Q: Which surface does the binder cover? The target is a bacterial protein containing a plant O-methyltransferase dimerisation domain: MPDPQTSVLDIIFGRWRSQILYTGVKLGIFDALADAPKAAPAIAEHLGLDPALCYRLLRALGSLDLLQEDSHRTFALTAAGDRLRQDHAQTLRGVTLLEEGPEHYALWKHLPAMIRDGKQNGFIREFGRMAFEHAAHNPGYAGAFTHQSPI
The starting design is a 68-residue minibinder: MSFKGLTPAQKRELRRRKAALDIHFDLVDSSKSEPVDEDELSPKDRKAYRAFKAYLKRLRRLVMSPPR

Structure prediction before any mutation:
Amino acid sequence: MPDPQTSVLDIIFGRWRSQILYTGVKLGIFDALADAPKAAPAIAEHLGLDPALCYRLLRALGSLDLLQEDSHRTFALTAAGDRLRQDHAQTLRGVTLLEEGPEHYALWKHLPAMIRDGKQNGFIREFGRMAFEHAAHNPGYAGAFTHQSPI
Amino acid sequence: MSFKGLTPAQKRELRRRKAALDIHFDLVDSSKSEPVDEDELSPKDRKAYRAFKAYLKRLRRLVMSPPR
């Protein structure tokens, strides 16, 4: 059984893990690896990323078991990481982009105020509109849930 | 929902997910506090409203699927 400090730190780290995941999806890491394993320089060149920070990101994604690094510093998708490429029939790419993207991520800072006053309106607090109204005026946000499944 | 055939560990995981999901939906879906009349919406807003509600239903199904 983990000690209390380890347990609390793991909850704190949850946000770090989720944003590392989001970043990998947003930058196209998983789609770049869909056809073959690649090393960081090739990935960075293809995607227009800083080579050193790209390697750090790839290692972080490996720590989440979304990628696997071999002895030649080549990264490949794991079975879990494969669920994040666009072409997978059961992809979680869209859910990741929406749920960890800037709109939904920003709502959480309003949770304390919502608990104090009972007004279930985090999206209005952040954006001045309901989520569906925001979607009607923001195609990037709308695309995250108007483009279909599988989720 | 039915937990038929689920192990105790699976049930604990689904209850944990539900607790967090309910908080998340309280933040994202303002229609719980400010009811929406679909008939008063523009066609564009009505389409967005329906897509949003459909997404929330799909997300709930995904999150509440038993872990394998």
């Amino acid at each position: 059984m983990p000690d209390p400090q380890t347990s609390v730190l793991d909850i704190i780290f949850g946000r770090w893990r989720s944003q590392i995941l989001y970043t990998g999806v947003k930058l196209g890491i998983f789609d770049a690896l869909a056809d073959a394993p690649k090393a960081a320089p090739a990935i960075a060149e293809h995607l227009g990323l800083d080579p050193a920070l790209c390697y750090r990101l790839l290692r972080a994604l490996g720590s989440l078991d979304l990628l696997q690094e071999d002895s030649h510093r080549t990264f490949a998708l794991t079975a879990a990481g494969d669920r994040l490429r666009q072409d997978h029939a059961q992809t979680l790419r869209g859910v990741t982009l929406l749920e960890e993207g800037p709109e939904h991520y920003a709502l959480w800072k309003h949770l304390p105020a919502m608990i104090r006053d009972g007004k279930q309106n985090g999206f209005i607090r952040e954006f001045g509109r309901m989520a569906f109204e925001h979607a009607a005026h923001n195609p990037g946000y709308a695309g995250a849930f108007t483009h279909q499944s599988p989720i | 929902m039915s937990f038929k055939g689920l192990t105790p560990a699976q049930k604990r995981e689904l209850r944990r997910r539900k607790a967090a999901l309910d908080i998340h939906f309280d933040l994202v879906d303002s229609s719980k506090s400010e009811p929406v009349d679909e008939d008063e919406l523009s066609p564009k807003d009505r389409k967005a409203y329906r897509a949003f509600k459909a997404y929330l239903k799909r997300l709930r199904r995904l999150v509440m699927s038993p872990p394998r």

A: It covers a largely helical, hydrophobic surface. Binder helix 1 meets the target's L107, W108, L111 and M114, a loop crosses Q120 and M130, and helix 2 lies along F132 and F145. Both helices reach E99. Here, residues numbered up to 68 are the binder's, and higher numbers are the target's. All structures and binding outcomes are computed predictions, not measurements.

Q: What does K32R+F52M do to the starting design?

A: K32 touches Q120, while F52 rests against A131, F132 and F145. The step is predicted to be neutral, so the start remains the parent, the best design so far. Both replacements keep those partners, suggesting that flexible methionine can cover this hydrophobic patch much as a ring does.

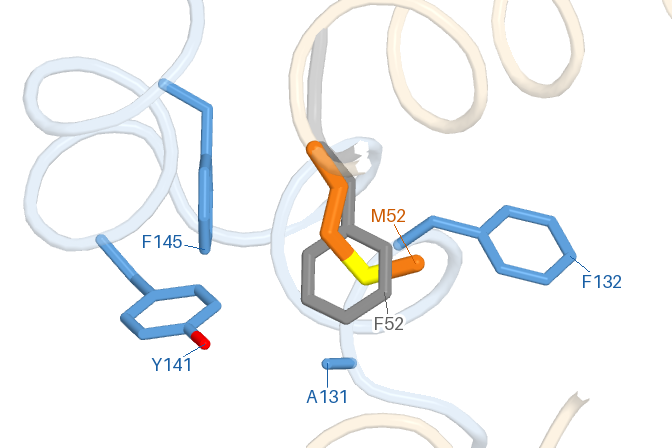
F52M beside target A131, F132 and F145, with the old side chain gray, the new one orange and target residues blue. Each close-up shows one of several predicted models, with close polar atoms joined by dashes; a bond that most other predictions lack is treated as absent in the text.

Q: And A51G+L59I?

A: A51 grazes F145, and L59 lies against E99. The pair is predicted to be harmless, but a step without a gain is not carried forward. G51 stays peripheral, and I59 shifts to V95, perhaps an even trade.

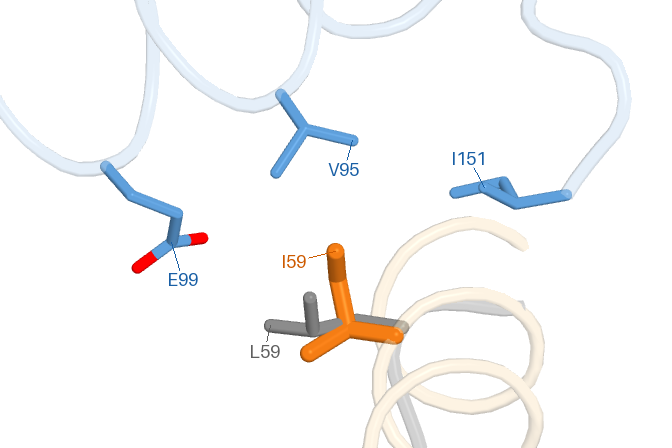
L59I with target V95, E99 and I151.

Q: What about E34Y, in the loop?

A: E34 contacts only M130. This mutation is predicted to be beneficial and enters the parent. Y34 spans N121, I124 and M130, and S30 and S33 gain hydrogen bonds to Q120, although S30 leaves N121 and I124 and L27 loses a backbone bond to G122. The broad ring probably covers this surface better than a charged glutamate and may help seat the loop.

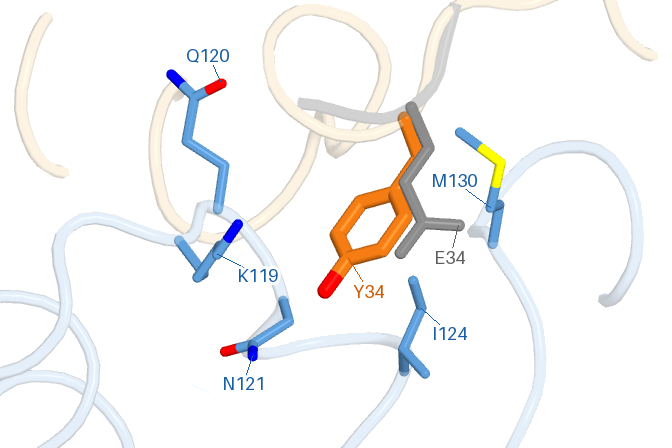
E34Y with target Q120, N121, I124 and M130.

Q: How does K32E+A48R fare?

A: In the parent, K32 touches Q120 and A48 touches A136. By the model, binding is about as likely as before. E32 still meets Q120, so charge seems unimportant there. R48 reaches A135 and A136 while K44 loses its hold on A136, changes that may cancel.

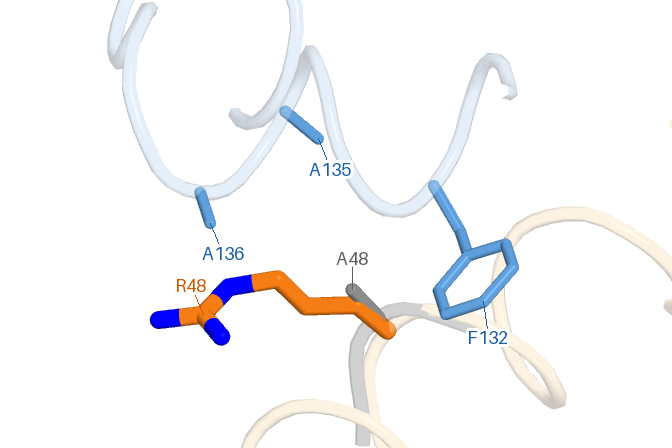
A48R with target F132, A135 and A136.

Q: What happens with L27Y+Y49W?

A: L27 nestles among L107, W108, L111 and M114, its backbone bonded to that of F123, and Y49 leans on F132. The step is predicted to be harmful and is dropped. Y27 hydrogen-bonds to W108 but loses L111, and its backbone bond moves to G122. W49 keeps F132. A larger, polar ring may fit the leucine's site poorly, though either mutation could be responsible.

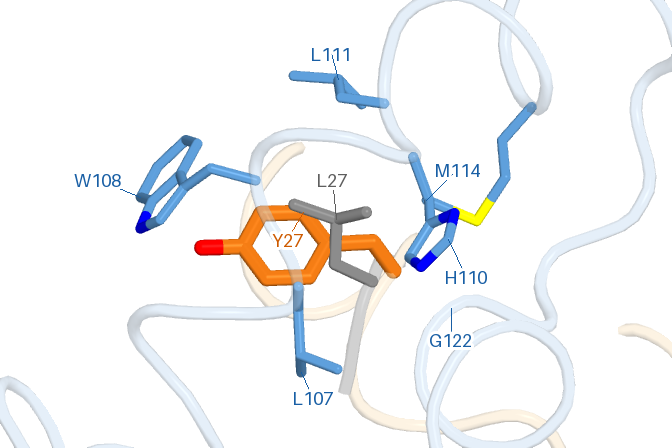
L27Y with target L107, W108, L111 and M114.

Q: What does Y55T do?

A: Y55 contacts L98, E99 and F145 and hydrogen-bonds to E99. The prediction is neutral. T55 retains only F145, while binder H24 adds contact with E99. The tyrosine's hydrogen bond appears dispensable.

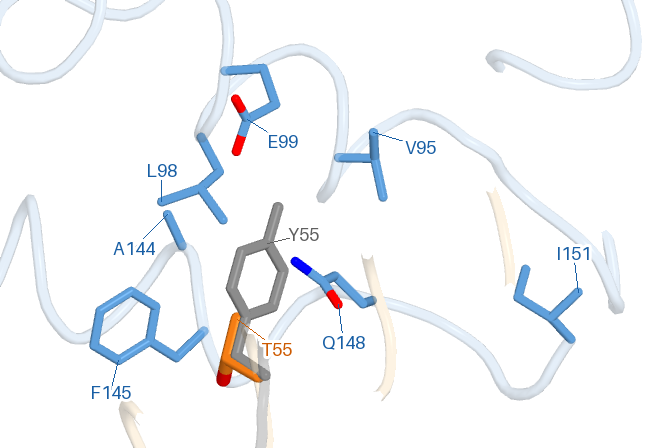
Y55T with target L98, E99 and F145.

Q: And Y55L?

A: This replaces the same tyrosine against L98, E99 and F145, and it too is predicted to be harmless. L55 touches L98, F145 and I151, again suggesting that a smaller uncharged side chain suffices. The parent keeps Y55.

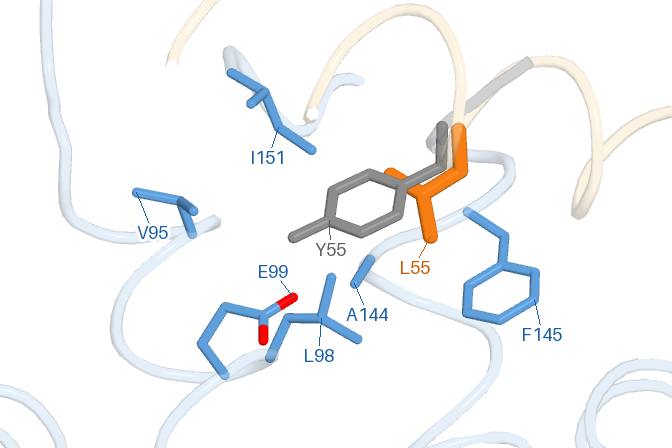
Y55L with target L98, E99, F145 and I151.

Q: What comes of K44R+A51K?

A: K44 rests on A136 and hydrogen-bonds to its backbone, while A51 only brushes F145 and T146. The modelled outcome is essentially unchanged. Arginine, also a long hydrogen-bond donor, makes the same contacts as K44, and K51 remains at the margin.

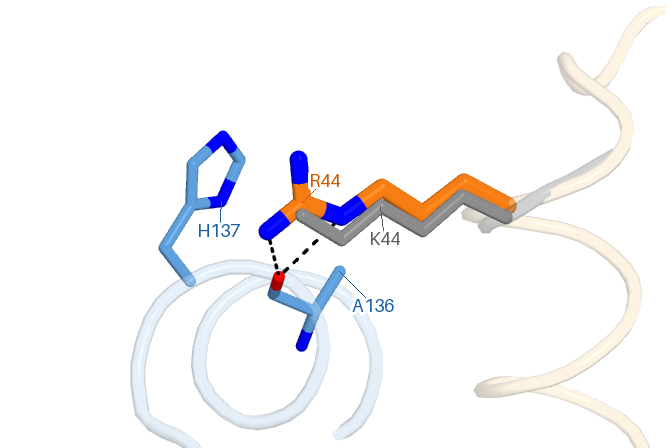
K44R with target A136 and H137.

Q: How about D29S?

A: D29 scarcely reaches Q120. The mutation is predicted to be neutral. Serine is similarly distant, and the loop trades one hydrogen bond to Q120, from S33, for another from the K32 backbone, probably with little net effect.

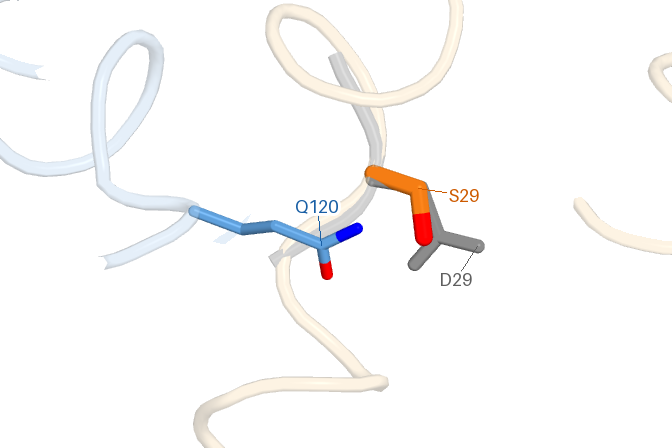
D29S with target Q120.

Q: What follows from D26Y+R58F?

A: D26 touches M114 and hydrogen-bonds to Q120. R58 touches I151 and bonds to the F145 backbone. Together the mutations are predicted to be harmless. Y26 lies against M114 and Q120, and F58 moves to V95. Both old hydrogen bonds go, along with bonds from S33 to Q120, so aromatic packing may be compensating.

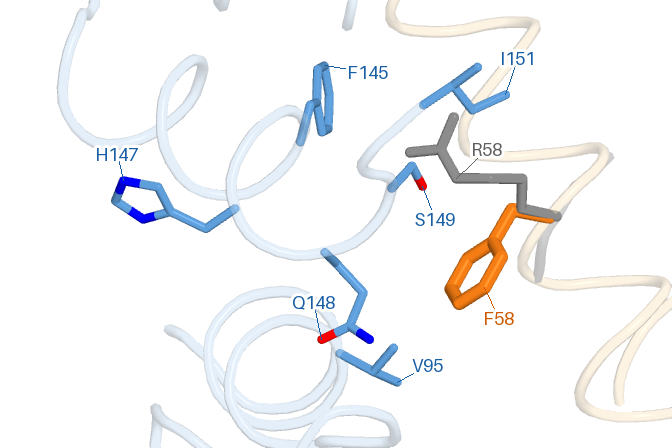
R58F with target V95, F145 and I151.

Q: And A48V?

A: A48 sits against A136. The variant is no more or less likely to bind, by the model. V48 meets F132 and A135, but K44 releases A136, as it does in the step with A48R. Extra bulk here may displace that neighbor.

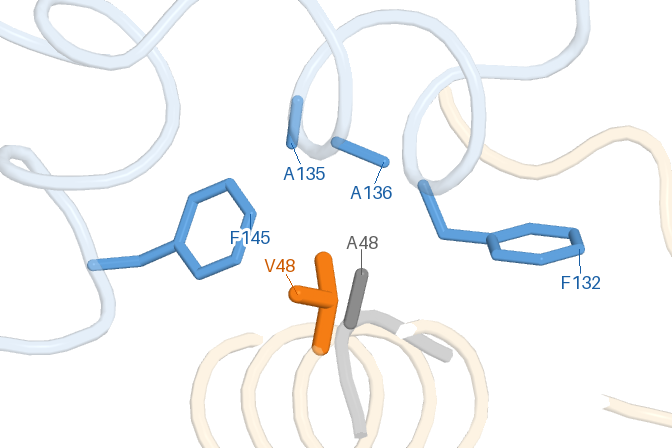
A48V with target F132, A135 and A136.

Q: What does H24K+S30D change?

A: H24 hydrogen-bonds to E99 and touches W108. S30 bonds to the Q120 backbone and touches M130. This step is predicted to be neutral. K24 forms a salt bridge with E99 and a hydrogen bond to H104, while D30 bonds to the backbones of F123 and I124. These attractive contacts bring no clear gain, possibly because removing water from charged groups is costly.

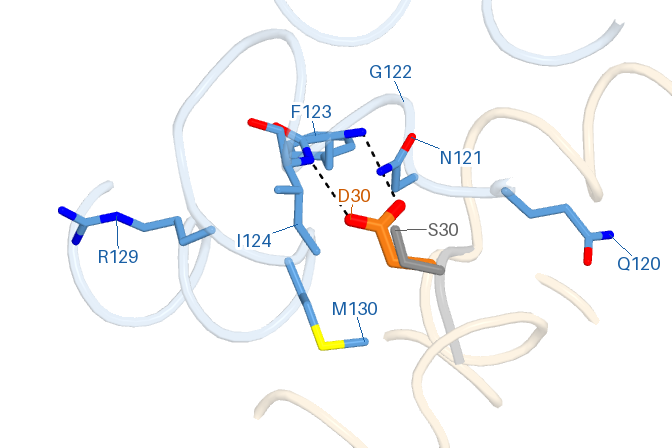
S30D with target Q120, F123, I124 and M130.

Q: What about A48G?

A: This removes the methyl group that touches A136, a loss predicted to be harmless. G48 makes only glancing contact with F132 and F145. With glycine, valine and arginine all tolerated, position 48 seems to contribute little.

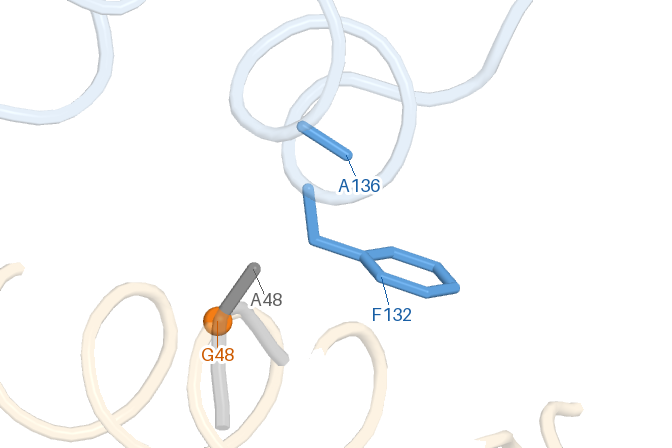
A48G with target F132 and A136.

Q: How does E13I+H24N turn out?

A: E13 has no lasting contact with the target, while H24 bonds to E99 and rests on W108. The pair is predicted to be helpful, and both mutations join E34Y in the parent. I13 remains off the interface and N24 keeps the histidine's partners. The contacts do not explain the gain, and neither mutation can be credited alone.

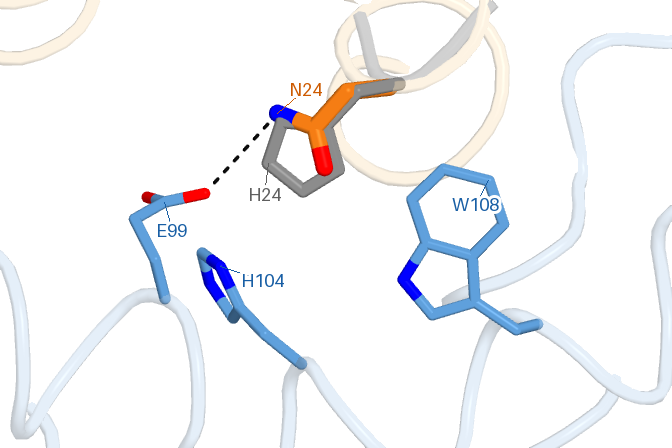
H24N with target E99, H104 and W108.

Q: What does D29E+A51I do to that parent?

A: D29 hardly touches Q120, and A51 now rests on F145. The predicted effect is neutral. E29 stays marginal, and I51 contacts T146 instead. Both positions seem to lie on a tolerant rim.

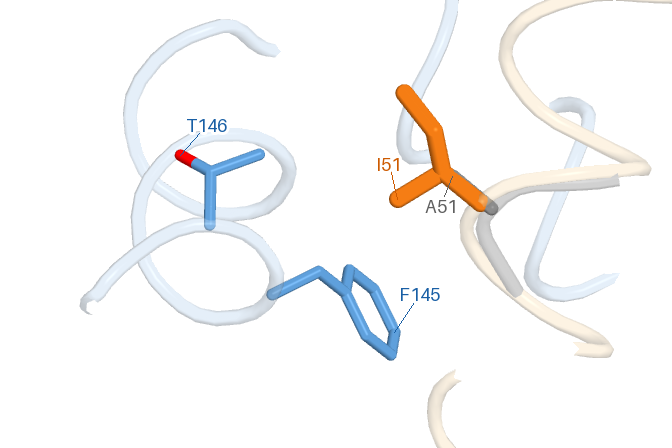
A51I with target F145 and T146.

Q: And L27W+Y55R?

A: L27 sits among L107, W108, L111 and M114, and Y55 lies against L98, F145 and its hydrogen-bond partner E99. The step is predicted to be strongly deleterious and is discarded. W27 keeps the leucine's hydrophobic neighbors, but its backbone bond switches from F123 to G122. Along helix 1, I23 loses W108, N24 its bond to E99, and D26 its contact with M114. R55 keeps F145 but leaves L98 and E99, bonding to the backbones of A144 and I151. Tryptophan may push helix 1 out of place, and arginine may suit its mostly nonpolar surroundings poorly, but their effects cannot be separated.

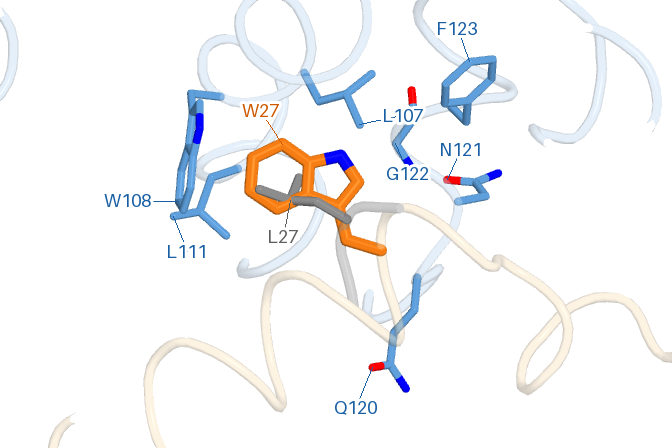
L27W with target L107, W108, L111, G122 and F123.

Q: Which design is best overall?

A: The one carrying E13I+H24N+E34Y is more likely to bind than the start, by the model, and its interface is confidently predicted: MSFKGLTPAQKRILRRRKAALDINFDLVDSSKSYPVDEDELSPKDRKAYRAFKAYLKRLRRLVMSPPR

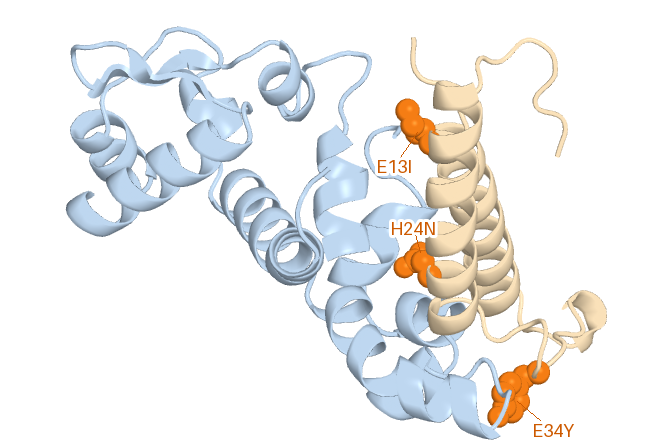
The final complex, with the target pale blue, the binder pale orange and the side chains of E13I+H24N+E34Y as orange spheres.

Q: So what does this target want from a binder?

A: The predictions favor aliphatic side chains at binder positions 23, 27 and 28 against the target helix bearing L107, W108 and L111. Beside them, position 24 offers a hydrogen bond to E99, with asparagine favored when paired with I13. In the loop, they favor tyrosine at 34 over N121, I124 and M130, the only gain traced to a single mutation, with small polar residues bonding to Q120. On helix 2, phenylalanine or methionine at 52 covers F132 and F145, and tyrosine, leucine or threonine serves at 55.

Positions 29, 32, 48 and 51 tolerate varied side chains, and extra polar bonds do not reliably improve predicted binding. The predictions argue against large aromatic rings at 27, and possibly arginine at 55, though both warnings come from paired mutations.